Student: The target is a ubiquitin-like domain-containing protein from Oscillospiraceae: MNSVIVTVKCKNKKDTRDLELPTDIPAKHLSSLIAYALRLDDDLTSVTSKFHLYAEPLGRVLRDDETLEDAGVWDGSILTIL

The starting minibinder has 63 residues: SMRRELERVDASGLSDKEKYEEFRRILERYGKREDADKIIGLAEKDGFSSNALLIFILLDLNN

Predicted structure:
């Protein structure tokens, strides 16, 4: 199983959750699926992600084609969905 | 439970294609056809591993 357990924060800061996420999915898909699962958006038909993932360990937003494995995100990292 | 059935499939020796089919069948049996269509359809289109697909299914079910 290729996954990490991370803390996901929303920019409104009301929902903070520990989530197990796959490490082999590009961020454009990962952000959309997280948003769908957290009920921030119900539209998975878009090929372009409406959401971005800010990775605190990197100090930057993940690139659309970047996976968590590519970025080196580890267990206990904080991702903020923007 | 639905979660136990899904996890049993993931731990099986089935191919990724077979696991996709089993996940869809389980979700449909538990009345989750709409979620199955959305999540599995995206995973099939973009070629996600069956393990990545399971992780998203479980994430969705917990929320």
């Amino acid at each position: 199983m290729n996954s990490v357990i991370v803390t996901v924060k929303c920019k409104n800061k009301k929902d903070t959750r520990d989530l197990e996420l796959p490490t082999d999915i590009p961020a454009k898909h990962l952000s959309s699926l997280i948003a769908y699962a957290l009920r921030l958006d119900d539209d998975l038909t878009s090929v372009t992600s409406k959401f971005h993932l800010y990775a605190e360990p990197l100090g930057r937003v993940l690139r659309d084609d970047e996976t968590l494995e590519d970025a080196g995100v580890w267990d206990g990292s904080i991702l903020t969905i923007l | 439970s639905m979660r136990r059935e899904l996890e049993r499939v993931d731990a099986s020796g089935l191919s990724d294609k077979e696991k996709y089919e089993e996940f869809r069948r389980i979700l449909e049996r538990y009345g989750k056809r709409e979620d199955a269509d959305k999540i599995i359809g995206l995973a099939e289109k973009d070629g996600f591993s069956s393990n990545a697909l399971l992780i998203f299914i479980l994430l969705d079910l917990n929320n």

Where do they meet?

Tutor: Binder helices 3 and 4 and their connecting loop cover the target's helical H29, L33, Y36 and A37, its strand residues L19, L21 and P22, and loop residue I25. These structures and all the binding effects are computed, not measured.

Student: Trial 1 changes binder A to I at position 52 and F to E at position 56. Would binding be worse or better?

Tutor: Worse, in the prediction. In helix 4, A52 rests against target P22 and I25, and F56 against target P22, L30 and L33. The variant has no reliable placement. Crowding or a buried charge could be responsible, but the changes cannot be separated.

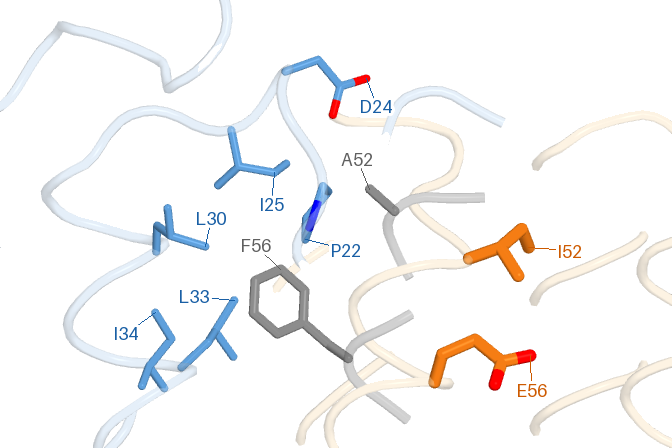
A to I at position 52 and F to E at position 56, overlaid on the earlier pose, with old side chains gray, new ones orange and target residues, including P22, I25 and L33, blue. Here and below, any dashes link polar atoms that lie close in one sampled model; the text goes by what most predictions agree on, which may be fewer bonds.

Student: Does trial 2, D to E at position 46, give better affinity?

Tutor: Yes, far better predicted affinity, making this the current lead. Both helix 3 side chains touch and hydrogen-bond to target H29, but glutamate's extra carbon may allow a more comfortable reach. Binder K38 also gains a hydrogen bond to the backbone of target D42, and binder I39 meets target L33.

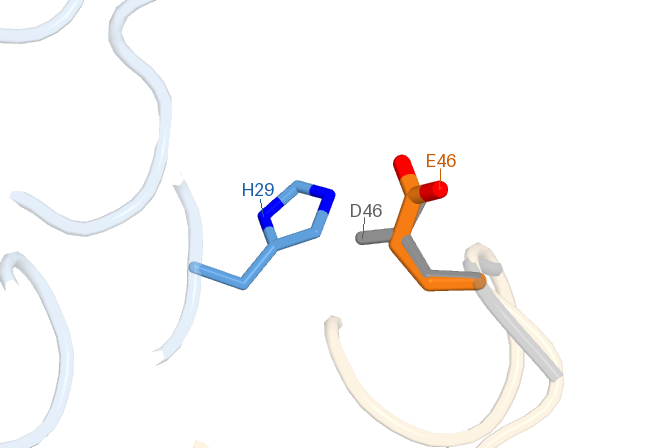
D to E at position 46, beside target H29.

Student: Trial 3 pairs I to L at position 39 with F to Y at position 48. Is it a better binder than the current lead?

Tutor: No, it is predicted to be far poorer. Binder L39, in helix 3, keeps target Y36 but loses L33. In the loop, Y48 retains the contacts with target I25, H29 and L33 and hydrogen-bonds to H29, while binder E46 and K38 lose their hydrogen bonds. The hydroxyl may disturb the fit, though either change could matter.

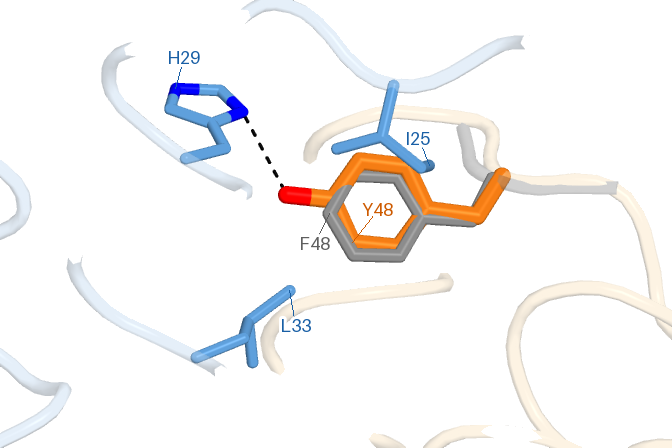
F to Y at position 48, beside target I25, H29 and L33.

Student: What would you expect from trial 4, F to E at position 48?

Tutor: Expect much weaker binding. The phenylalanine ring lies against target I25, H29 and L33, whereas the glutamate variant finds no dependable pose. A charge probably suits this largely nonpolar patch badly.

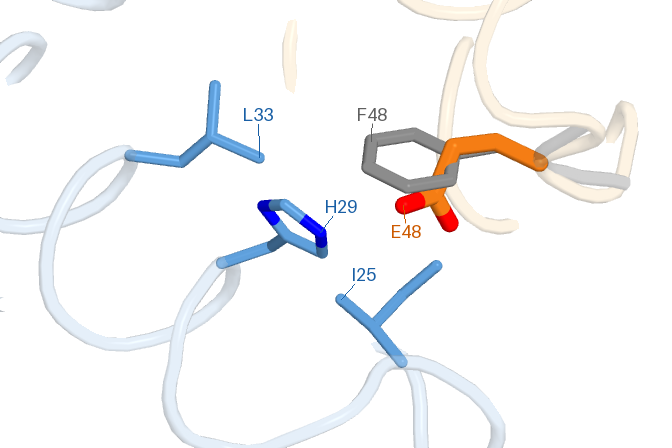
F to E at position 48, overlaid on the earlier pose near target I25, H29 and L33.

Student: Does trial 5, L to Y at position 42, leave binding intact?

Tutor: Yes, predicted binding is essentially untouched, and the current lead stays. This helix 3 residue keeps target L33 and L44 and adds packing and a hydrogen bond with H29. Binder K38 loses its backbone bond and binder I39 loses target L33, perhaps cancelling the gain.

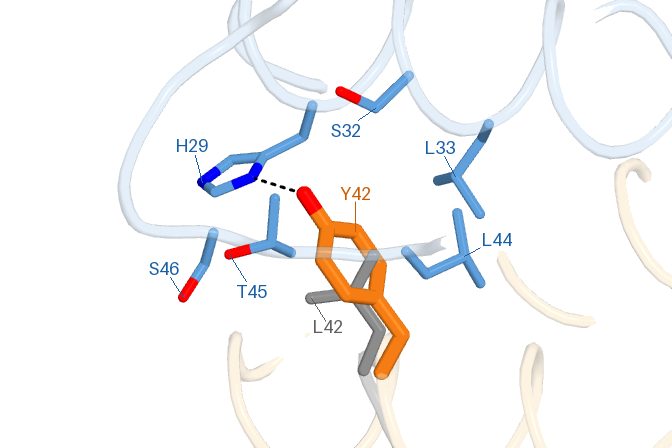
L to Y at position 42, near target H29, L33 and L44.

Student: Is trial 6, L to I at position 59, going to bind worse?

Tutor: Yes, worse, as modelled. In helix 4, leucine touches target L19 and A37, while isoleucine keeps only A37. Branching nearer the backbone may fit less well, even though binder F56 picks up target L21 and I34.

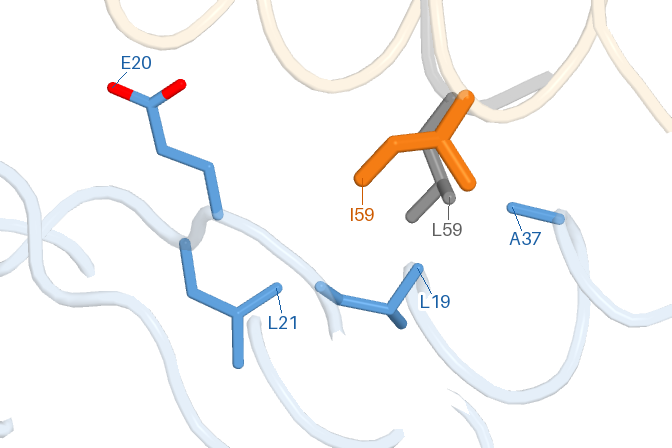
L to I at position 59, near target L19 and A37.

Student: Would trial 7, F to M at position 56, make binding worse or better?

Tutor: Better, by prediction, and it becomes the current lead. Of target P22, L30 and L33, methionine keeps only L33. Binder I39, L42 and F48 lose target L33, while binder I39, F48 and N51 gain target L44, P26 and N2, respectively. A flexible hydrophobic side chain may let the binder settle differently.

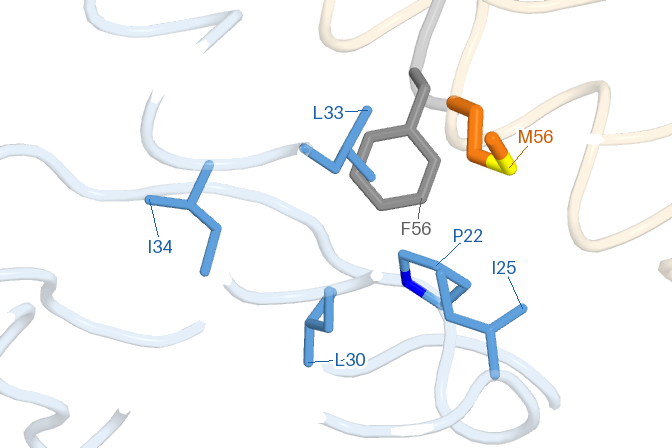
F to M at position 56, near target P22, L30 and L33.

Student: Trial 8 combines K to Y at position 38 and I to Q at position 55. Does affinity improve?

Tutor: No, computed affinity is far poorer, with no trustworthy pose. In the current lead, K38 in helix 3 touches target Y36 and bonds to the D42 backbone, while I55 in helix 4 covers target S3, E20, L21 and P22. Losing either the amine or the hydrophobic cover could hurt.

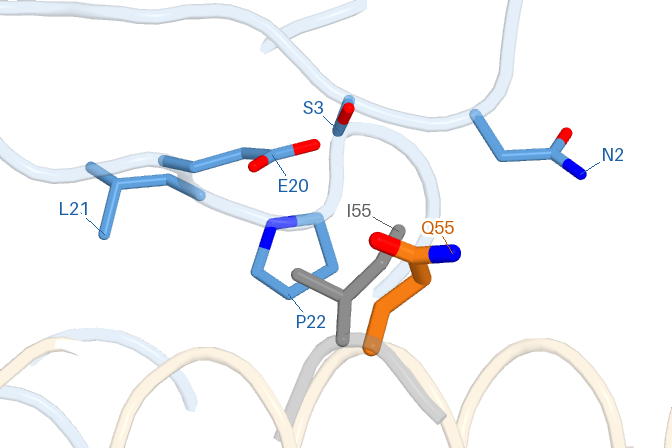
I to Q at position 55, near target S3, E20, L21 and P22.

Student: Is trial 9, L to R at position 58, a better binder than the current lead?

Tutor: No, a poorer one in the prediction. This helix 4 leucine has no lasting target contact, and arginine only grazes target E20. That brush with an opposite charge apparently cannot offset binder K38 losing its backbone bond, and binder I39 and F48 losing target Y36 and P26, respectively.

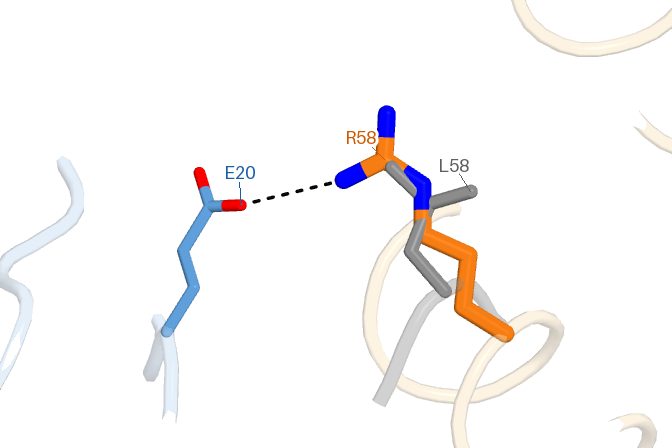
L to R at position 58, beside target E20.

Student: What should I expect from trial 10, I to T at position 55?

Tutor: Expect far weaker binding, with no clear bound arrangement. Threonine is smaller and more polar, so it probably cannot replace isoleucine against target L21 and P22. This single change shows that position 55 matters by itself.

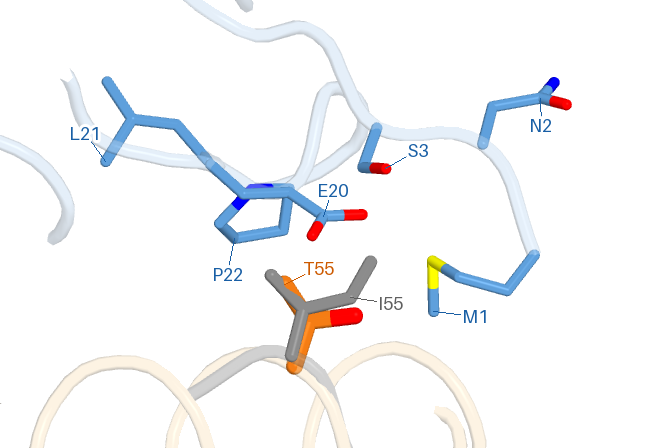
I to T at position 55, near target S3, L21 and P22.

Student: Does binding survive trial 11, E to P at position 46?

Tutor: No, predicted binding is severely impaired. Glutamate leans on target H29, while the proline variant cannot be placed reliably. Proline removes the carboxylate and may distort helix 3.

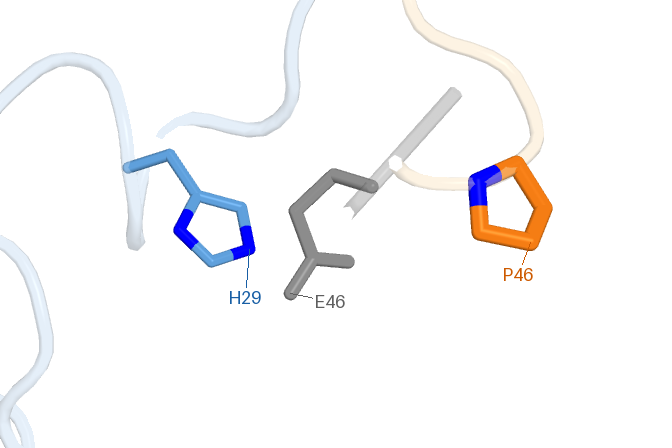
E to P at position 46, overlaid on the earlier pose beside target H29.

Student: Will trial 12, L to K at position 59, bind worse?

Tutor: Yes, far worse, as computed. Leucine now contacts target L19, L33 and A37, and lysine leaves the pose uncertain. Its charge is probably costly among those nonpolar neighbours.

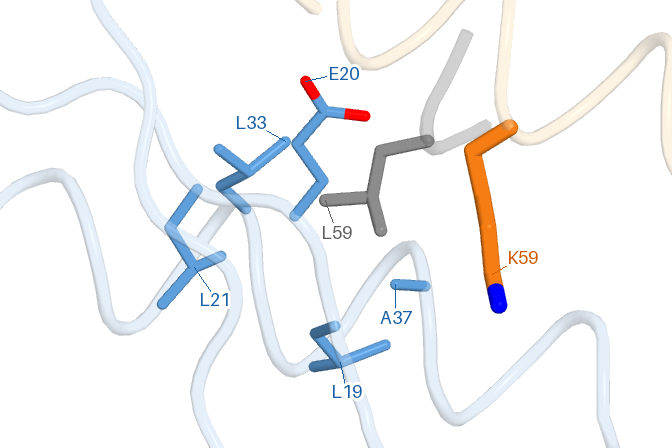
L to K at position 59, near target L19, L33 and A37.

Student: Trial 13 makes F to Y at position 48 alone. Worse or better?

Tutor: Far worse, the prediction says. Phenylalanine sits against target I25, P26 and H29, and no convincing pose emerges with tyrosine. Only a hydroxyl is added, suggesting little tolerance for extra length or polarity.

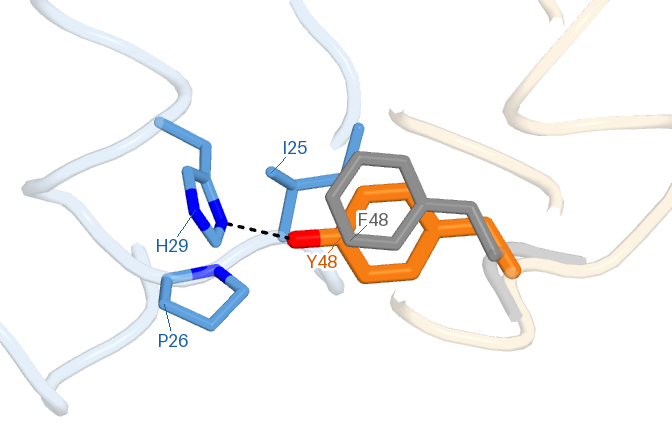
F to Y at position 48, near target I25, P26 and H29.

Student: Does trial 14, L to A at position 59 with D to V at position 60, give better affinity?

Tutor: Yes, better predicted affinity, and both changes enter the current lead. Alanine trades leucine's packing for glancing contacts. Next door in helix 4, aspartate only skims target Y36 and R39, whereas valine nestles against target L33, Y36 and A37. Binder D35 also gains a hydrogen bond to target Y36, though binder S49 loses one to target D24. Hydrophobic packing seems to shift from 59 to 60, but neither change is tested alone.

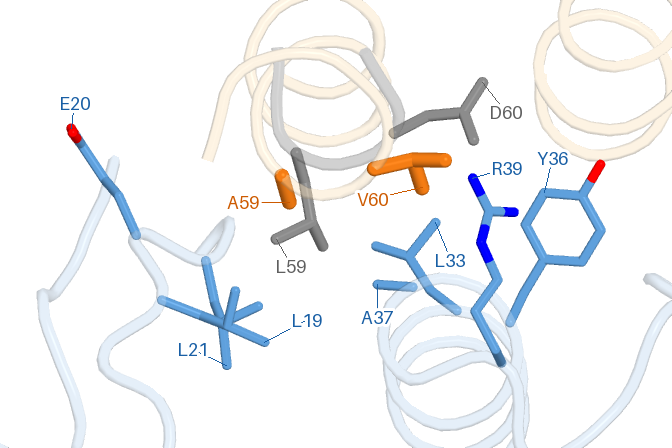
L to A at position 59 and D to V at position 60, near target L19, L33, Y36 and A37.

Student: Is trial 15, E to W at position 46, the better binder?

Tutor: No, it is modelled as poorer. Glutamate now hydrogen-bonds to target H29 and S46, while tryptophan merely rests on H29. Packing shifts elsewhere too, but the missing bonds are a plausible cause.

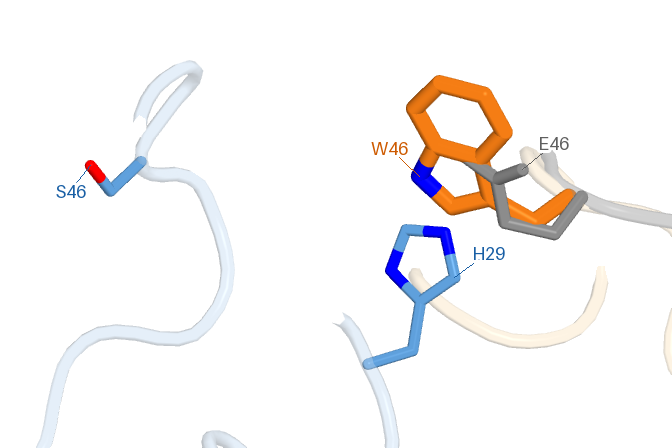
E to W at position 46, beside target H29 and S46.

Student: What would you expect from trial 16, F to Y at position 48 on the current lead?

Tutor: Expect weaker binding. Tyrosine keeps target I25 and P26 and swaps packing on H29 for a hydrogen bond, while binder N51 loses target N2. The new bond apparently does not repay the lost packing.

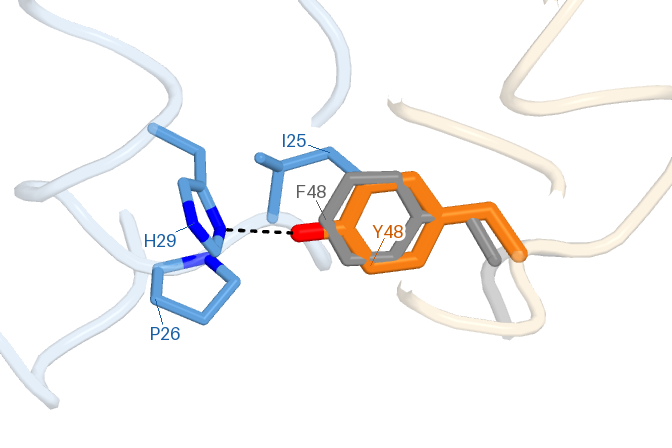
F to Y at position 48, beside target I25, P26 and H29.

Student: Which design comes out best, and what does this target want?

Tutor: The trial 14 design, carrying E46, M56, A59 and V60, is predicted to bind far better than the start: SMRRELERVDASGLSDKEKYEEFRRILERYGKREDADKIIGLAEKEGFSSNALLIMILAVLNN

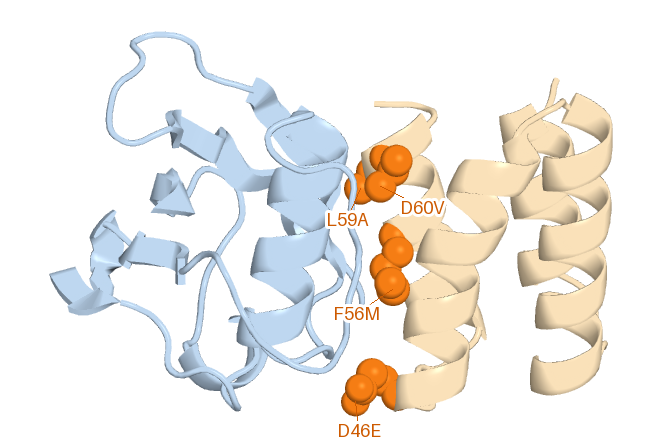
The whole final complex, with the target pale blue, the binder pale orange and side chains that differ from the start as orange spheres.

Tutor: The predictions favor a hydrophobic centre with polar contacts around it. On the binder, that means phenylalanine at 48 against target I25, P26 and H29, isoleucine at 55 over target L21 and P22, and flexible methionine at 56 against target L33. Small alanine at 59 works when paired with valine at 60, which covers target L33, Y36 and A37. Around these, glutamate at 46 reaches target H29 and S46, while binder D35 and K38 bond to target Y36 and the D42 backbone. Binder position 42 accepts leucine or tyrosine.

The predictions argue against tyrosine or glutamate at 48, polar residues at 55, arginine at 58, lysine or isoleucine at 59, and proline or tryptophan at 46. An added hydrogen bond is no guarantee of a better design, so judge each change by what happens across the whole interface.